Mutating a minibinder against a putative pyridoxamine 5'-phosphate oxidase domain

The starting design is an 84-residue helical minibinder that lays its second helix across the target, with the first and fourth helices alongside. The target is a pyridoxamine 5'-phosphate oxidase putative domain-containing protein from an uncultured Spirochaetota bacterium.

Target: MRRGEREVRDKEALRDIIRSCDVCRVAFCTDSAPYIVPLSFGFSWDENLELYFHCALEGRKIDLMRSCDLVGFEMDSGQDLIKHEIACKWSTQYKSVIGAGRLRLIDDHEKKILYLNRIMEHYGYEGPGVYDPAVLRRTAVLRLDVTELSGKEKR

Starting binder: GSSSAEAAEAAVERLEDQYDASPGADADELEDLFIMALFIFQAVNSERARRLLERLLRAYSETGGSDEFLELARDFLRESRRSR

Modelled complex:
């Protein structure tokens, strides 16, 4: 644990951090440098943490996940630069979660709707429950089944 | 009522902030933001969400992204005007 950082192990504390984050940065495997893309997300956490994403049916991230479904991710919130008169005492406040898991394409109609609702709810907006069929057919829904998770905070 | 409209305005503002914070956003990020704004607009028919959709579509057209996504986005915006 770095200076001033605290590990967050409590599930409810981790849930609060995740709820406070607006963007999940997902890292995809490539033959070279990882491809990293910031995405809107939703989540649910009964026994295991699941993250939900939407995207177009075709594109780079779809191609990459078909080649390797293992991804890493990061999210953070509350980032503030804490300034000080003495330069070496400048610091940052933040809360973050990092992890890894396996990304799956969801084909089931009822699950797609459920997961889209979770994404909308994350941003404080209740989903319509019935999405435009033309848009729904052209939208992919992805589920990340999280297998590794760690949280940190710095005050 | 007012809480639904307020929730929609807050959601659109959050998306606008995300877009403004991401200069040079690539096609994947713009697609994500567009789909979010689209679902908010579908639920509430917000003019602010429509303006964001149009702004995102213009930005996306400059990335060299998917022609299929451009057609989807243009079709949706065209149909949304007729439903008014």
């Amino acid at each position: 644990m770095r200076r001033g950082e605290r590990e967050v192990r409590d599930k409810e504390a981790l849930r609060d951090i995740i709820r406070s984050c607006d963007v999940c940065r997902v890292a995809f495997c490539t033959d070279s440098a990882p491809y990293i893309v910031p995405l809107s997300f939703g989540f649910s956490w009964d026994e295991n943490l699941e993250l939900y994403f939407h995207c177009a049916l075709e594109g780079r991230k779809i191609d990459l996940m078909r080649s390797c479904d293992l991804v890493g991710f990061e999210m953070d919130s509350g980032q503030d630069l804490i300034k000080h008169e003495i330069a070496c005492k400048w610091s940052t406040q933040y809360k973050s979660v990092i992890g890894a898991g396996r990304l799956r394409l969801i084909d089931d109609h009822e699950k797609k709707i459920l997961y889209l609702n979770r994404i909308m709810e994350h941003y404080g907006y209740e989903g319509p429950g019935v999405y435009d069929p033309a848009v729904l057919r052209r939208t992919a829904v992805l589920r990340l089944d999280v297998t590794e998770l760690s949280g940190k905070e710095k005050r | 009522g007012s809480s639904s409209a307020e929730a929609a305005e807050a959601a659109v503002e959050r998306l606008e902030d995300q877009y403004d914070a991401s200069p040079g956003a690539d096609a994947d990020e713009l697609e994500d933001l567009f789909i979010m704004a689209l679902f908010i607009f579908q639920a509430v028919n917000s003019e602010r969400a429509r303006r964001l959709l149009e702004r995102l579509l213009r930005a996306y057209s400059e990335t060299g992204g998917s022609d299929e996504f451009l057609e989807l986005a243009r079709d949706f915006l065209r149909e949304s005007r007729r439903s008014r």

On helix 2, the binder's D28 pairs with target K61, D32 hydrogen-bonds to target S40 and H54, and M36 and F39 cover a nonpolar patch around target M120. Helix 1 runs past target D22, Y123 and Y125, while helix 4 reaches target A56, V135 and R138.

Every structure here, and every gain, loss or lack of change, is a computed estimate rather than a measurement. Each step mutates the baseline, meaning the best design so far, and is compared with it.

1. What does Q42E do, where the binder's glutamine lies against target Y131 and hydrogen-bonds to the backbone of D132? The mutation is predicted to be neutral and is not kept. E42 loses those contacts and puts a negative charge near target D132, which suggests that the glutamine contributes little.

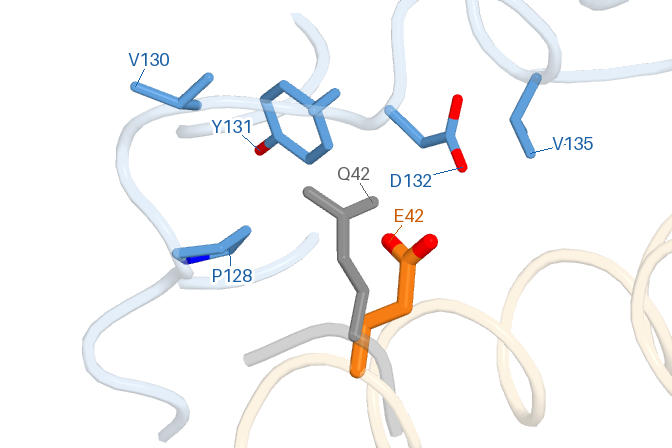
Q42E near target Y131 and D132, with the old side chain gray, the new one orange and target residues blue. Only one of the repeated predictions is pictured each time, with dashes for its possible hydrogen bonds; the text goes by what most predictions agree on, which may be fewer bonds.

2. How does Q18L fare, replacing a helix 1 glutamine that touches target V23? This variant is expected to be a weaker binder. L18 rests against target D22 instead, and a branched hydrocarbon may be a poor neighbor for that carboxylate. Hydrogen bonds gained elsewhere do not compensate.

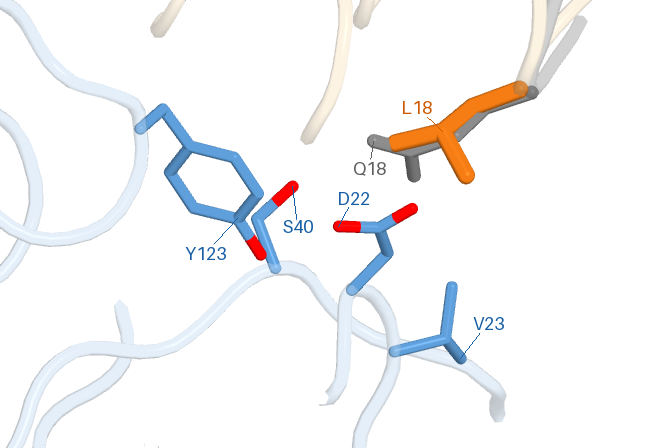
Q18L beside target D22 and V23.

3. What follows from D32L, at the aspartate that touches target L39 and hydrogen-bonds to S40 and H54? The modelled interface deteriorates sharply, and the binder can no longer be placed with confidence. Leucine is similar in size but has no polar atoms, so it probably leaves these target groups without a partner.

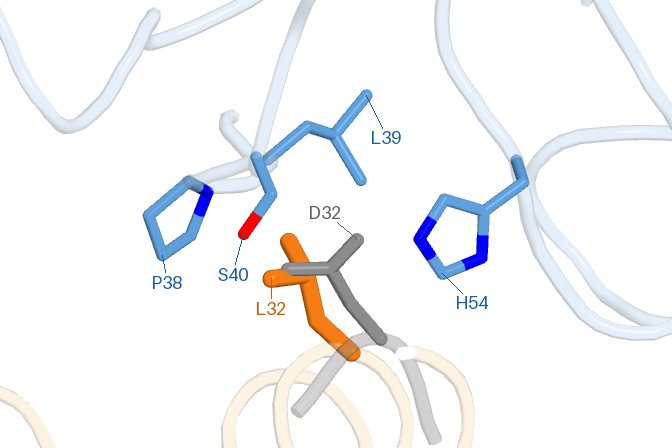
D32L among target L39, S40 and H54.

4. What about E31F/I40V/Q42I, where the binder's E31 touches target A56, I40 grazes M120 and Y125, and Q42 meets Y131 and D132? The predicted effect is neutral. F31 covers target C55 and A56, V40 only brushes M120, and I42 makes no lasting contact. The binder's D28 also loses its salt bridge, so gains and losses may cancel.

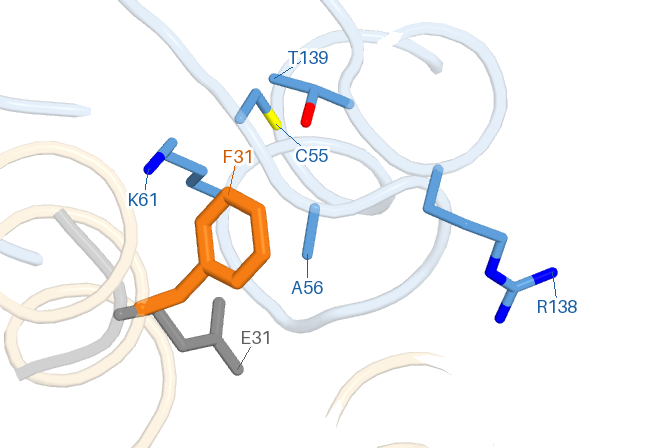
E31F near target C55 and A56.

5. Does R14L/E29D/I35T change matters, given that R14 lies against target D22 and Y123, E29 against P38, and I35 against H54, C55 and T139? The modelled interface is about as good as before. L14 touches target D22 and V23, T35 keeps only H54, and D29 takes over the salt bridge to K61 from the binder's D28. Hydrogen bonds to target Y35 disappear while contacts form elsewhere, apparently an even trade.

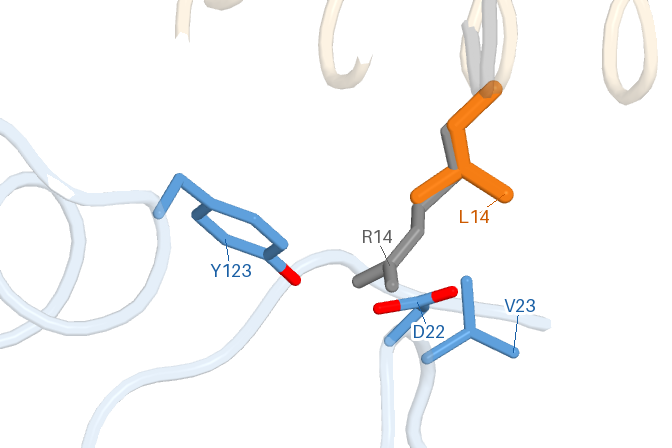
R14L near target D22, V23 and Y123, with the old binder laid onto the new pose.

6. What happens with E31M alone, at the glutamate beside target A56? It is predicted to be deleterious. M31 hardly reaches target A56 and R138, the binder shifts, and its D26 and D28 lose their hydrogen bonds to target Y35. That shift may be the cost. Losing the charge is unlikely to be the whole reason, since phenylalanine was tolerated alongside other mutations.

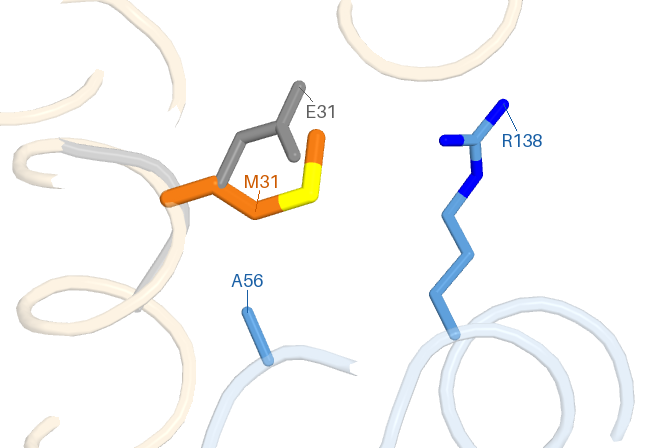
E31M near target A56 and R138, with the old binder laid onto the new pose.

7. How does Q42F compare, putting a ring in place of the glutamine beside target Y131 and D132? Weaker binding is expected. F42 lies against target D132 and V135 without the backbone hydrogen bond. Glutamate gave up that bond at no apparent cost, so the rigid bulk of the ring is the likelier problem.

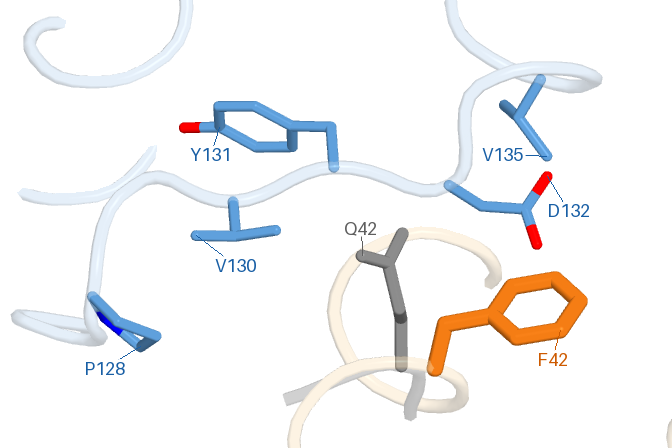
Q42F near target Y131, D132 and V135.

8. What comes of E29D/D32N/L38V, where E29 touches target P38, D32 bonds to S40 and H54, and L38 meets V135? The combination is predicted to be strongly deleterious. D29 skims target V37 and P38, V38 retains V135, and N32 sits against H54 and C55 without the aspartate's hydrogen bonds. The bonds to target Y35 go too. D32N is the main suspect in light of step 3, though it is not isolated here.

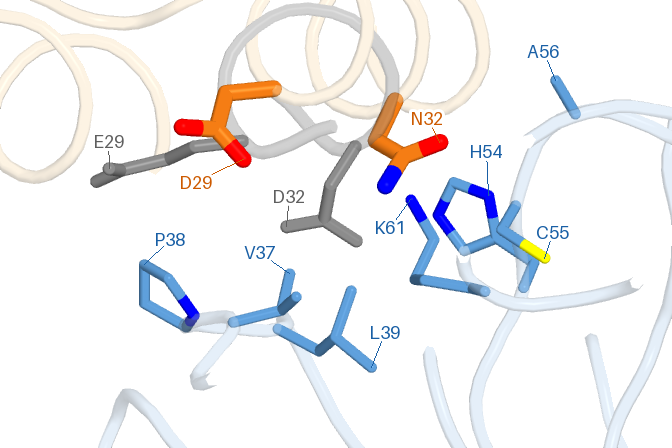
D32N and E29D near target P38, L39, H54 and C55.

9. What is the effect of A7S/E29A/D75E, with A7 against target Y125, E29 against P38, and D75 making no regular contact? The modelled interface improves, and this becomes the baseline. S7 keeps target Y125 and adds a hydrogen bond to the E126 backbone, A29 still touches P38, and E75 stays clear. The binder's R14 also bonds to the backbone of target H122. Better anchoring of helix 1 is plausible, but no single mutation can be credited.

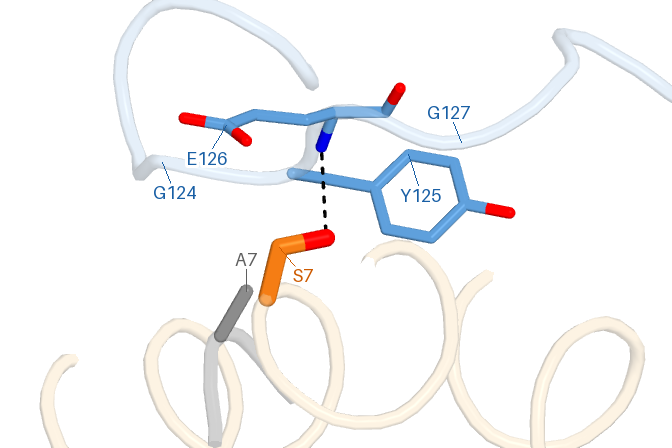
A7S beside target Y125 and E126.

10. Does L15V matter, at a helix 1 leucine with no persistent target contact? The variant is expected to be a stronger binder and is carried forward. V15 does not engage the target either, while the binder's M36 trades target I119 and M120 for S40. The helices may settle differently, but the contacts do not explain the gain.

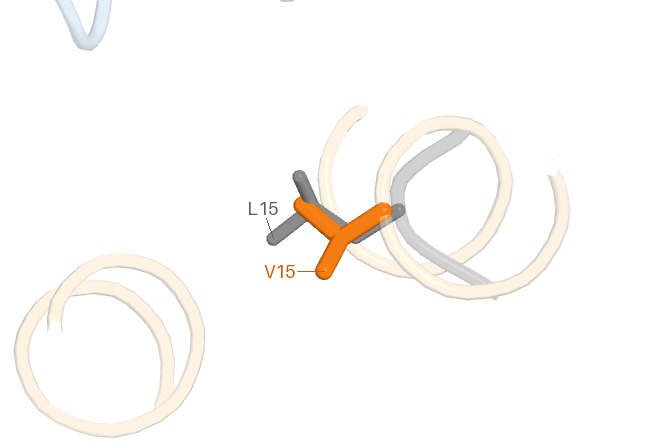
L15V, with no target residue close enough to draw.

11. Where does Q18M/I40L/F76I lead, when Q18 touches target V23, I40 touches M120, and F76 touches D132 and V135? The set is predicted to be beneficial and joins the baseline. M18 lies along target D22 and Y123, L40 keeps M120, and I76 largely withdraws. The binder's F69 gains target V135, and Q42 gains a hydrogen bond to D132. Flexible methionine may reach the tyrosine ring where leucine did not, although its share of the gain is unknown.

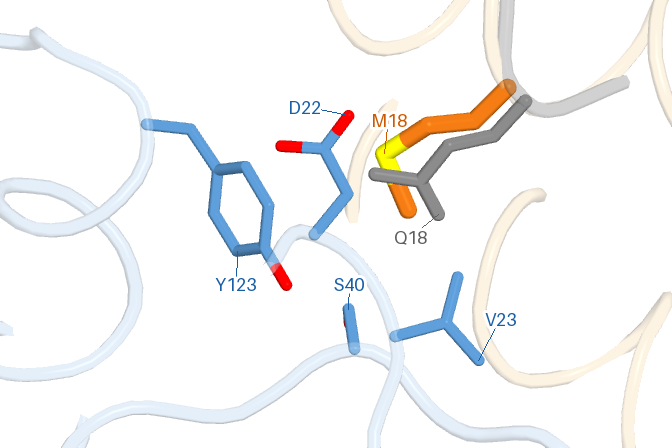
Q18M near target D22, V23 and Y123.

12. What does D32Y/E68R/L72I bring, with D32 bonded to target S40 and H54, E68 now paired with R138, and L72 against A134 and V135? The modelled interface deteriorates. Y32 spreads over target V23, P38, L39 and S40 but lacks the hydrogen bonds. R68 faces target R138 with a like charge, and I72 touches A134 and R138. Either lost polar pairing could account for the decline.

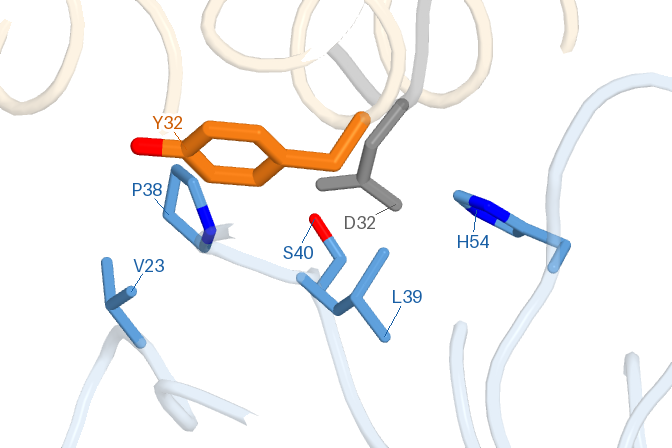
D32Y among target V23, P38, L39, S40 and H54.

13. How does F39L affect a position whose ring contacts target L116, M120, Y131, V135 and T139? Predicted binding is essentially unchanged, and the baseline keeps phenylalanine. L39 holds on to target M120 and Y131, while the binder's D28 gains a hydrogen bond to the backbone of target K61. A smaller hydrophobic side chain seems sufficient for this patch.

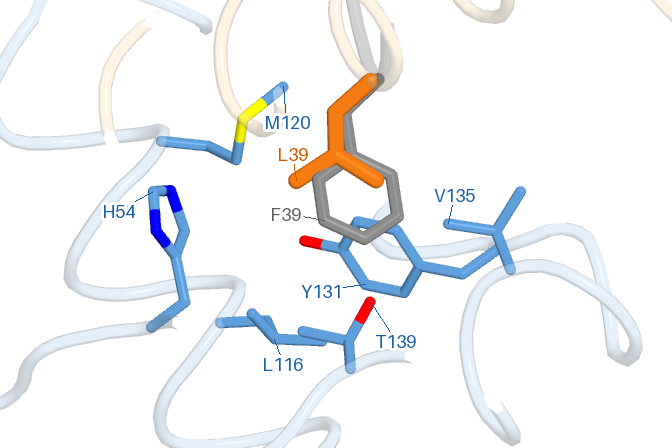
F39L among target L116, M120, Y131, V135 and T139.

14. What results from S7H/M18Y/D28Y, where S7 bonds to the target E126 backbone, M18 meets D22 and Y123, and D28 bonds to Y35 and K61? This is expected to be a much weaker binder. H7 and Y18 make only glancing contact, and Y28 touches target V37 with neither the hydrogen bond nor the salt bridge. The rings probably fit poorly where slimmer side chains sat, but the blame cannot be divided.

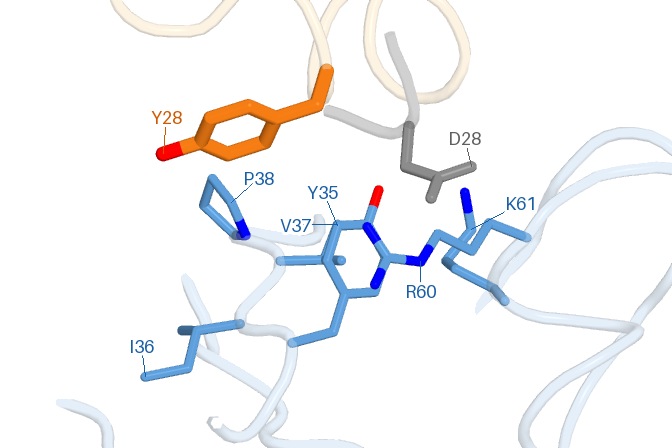
D28Y near target Y35, V37 and K61.

15. And S7F/I35N/A43H, with S7 against target Y125 and E126, I35 against H54 and C55, and A43 against Y125? The modelled interface deteriorates markedly. F7 touches target E126 without a hydrogen bond, and N35 keeps only H54. H43 retains target Y125 and bonds to the V130 backbone. Since threonine at 35 also lost C55 in a neutral step, suspicion falls somewhat more on the added rings.

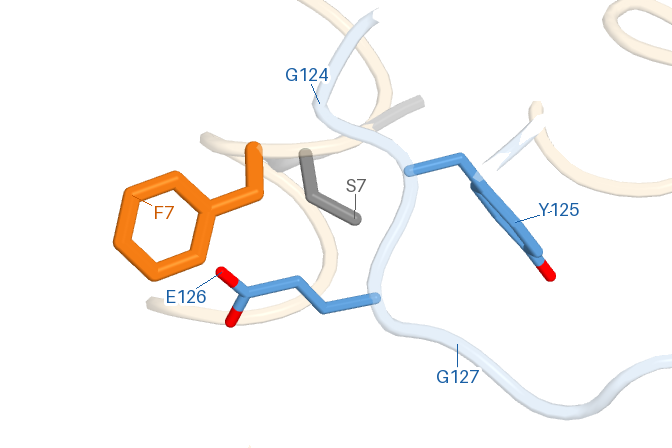
S7F beside target Y125 and E126.

16. What does S3R do near the binder's N terminus, where serine has no stable contact? It is predicted to be neutral and is left out. R3 forms a salt bridge with target E126, but a pairing made from a presumably mobile, solvent-exposed loop may be worth little.

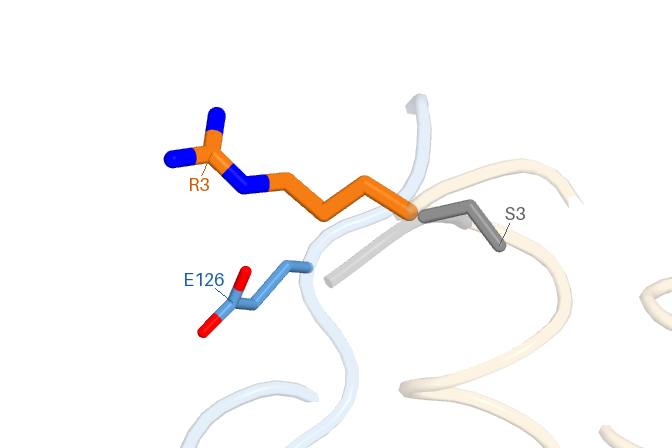
S3R beside target E126.

17. How does A10R/P23G/F69M turn out, with A10 and P23 not engaging the target and F69 against target A56, V135, R138 and T139? The modelled interface holds level, so the baseline stands. R10 pairs with target E126, G23 remains out of contact, and M69 retains only R138. The new salt bridge may offset the lost packing, or both may be minor.

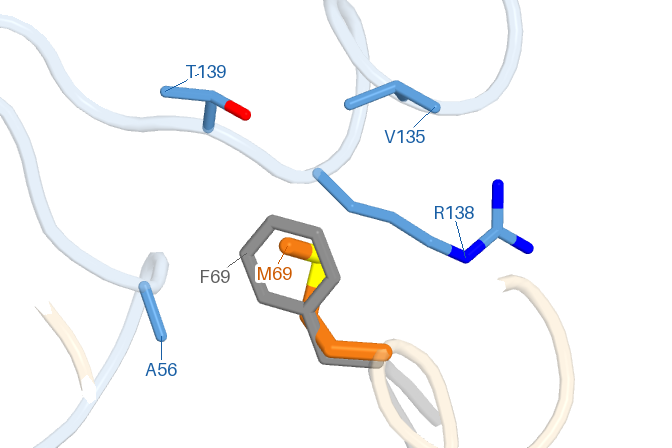
F69M near target A56, V135, R138 and T139.

18. What happens with Q42M, now that the glutamine touches and hydrogen-bonds to target D132? The expected binding is about the same, and glutamine stays. M42 turns toward target V130 and V135, so nonpolar contact seems able to stand in for the hydrogen bond.

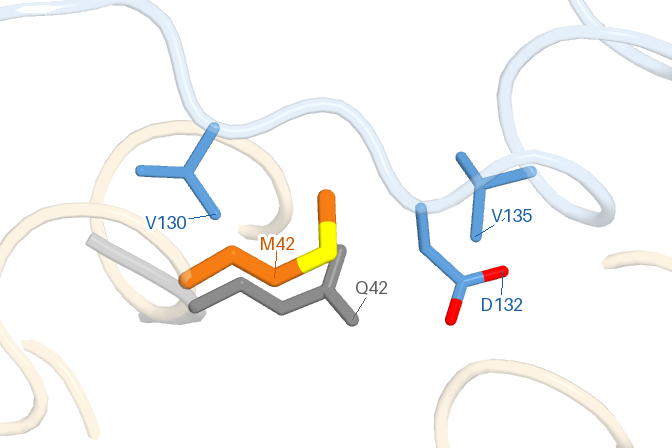
Q42M near target V130, D132 and V135.

The best design overall is the one from step 11, carrying A7S/L15V/Q18M/E29A/I40L/D75E/F76I. It is expected to be a much stronger binder than the start, and its interface is modelled with confidence.

Final binder: GSSSAESAEAAVERVEDMYDASPGADADALEDLFIMALFLFQAVNSERARRLLERLLRAYSETGGSDEFLELAREILRESRRSR

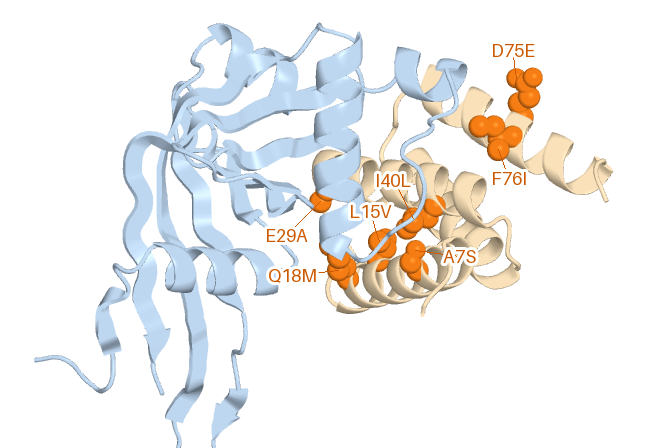
The final complex, with the target pale blue, the binder pale orange and side chains that differ from the start as orange spheres.

The predictions favor a binder whose second helix combines polar anchors with hydrophobic cover. The clearest preference is for aspartate at binder position 32, facing target S40 and H54, since every variant replacing it fares worse. Acidic D26 and D28 suit target Y35, and D28 and E31 suit K61, though the evidence for these is less direct. Binder positions 36, 39 and 40 supply nonpolar side chains around target M120, with either phenylalanine or leucine serving at 39.

At the flanks, the favored design has a small hydrogen-bonding serine at 7 for the target E126 backbone, methionine at 18 against Y123, and glutamate at 68 opposite R138, although the support for each comes from combined mutations. Position 42 accepts glutamine, glutamate or methionine, and extra salt bridges to target E126 bring no predicted net gain. The predictions argue against leucine at 18, methionine at 31 and phenylalanine at 42, and more tentatively against rings at 7, 18 and 28 or a positive charge facing target R138.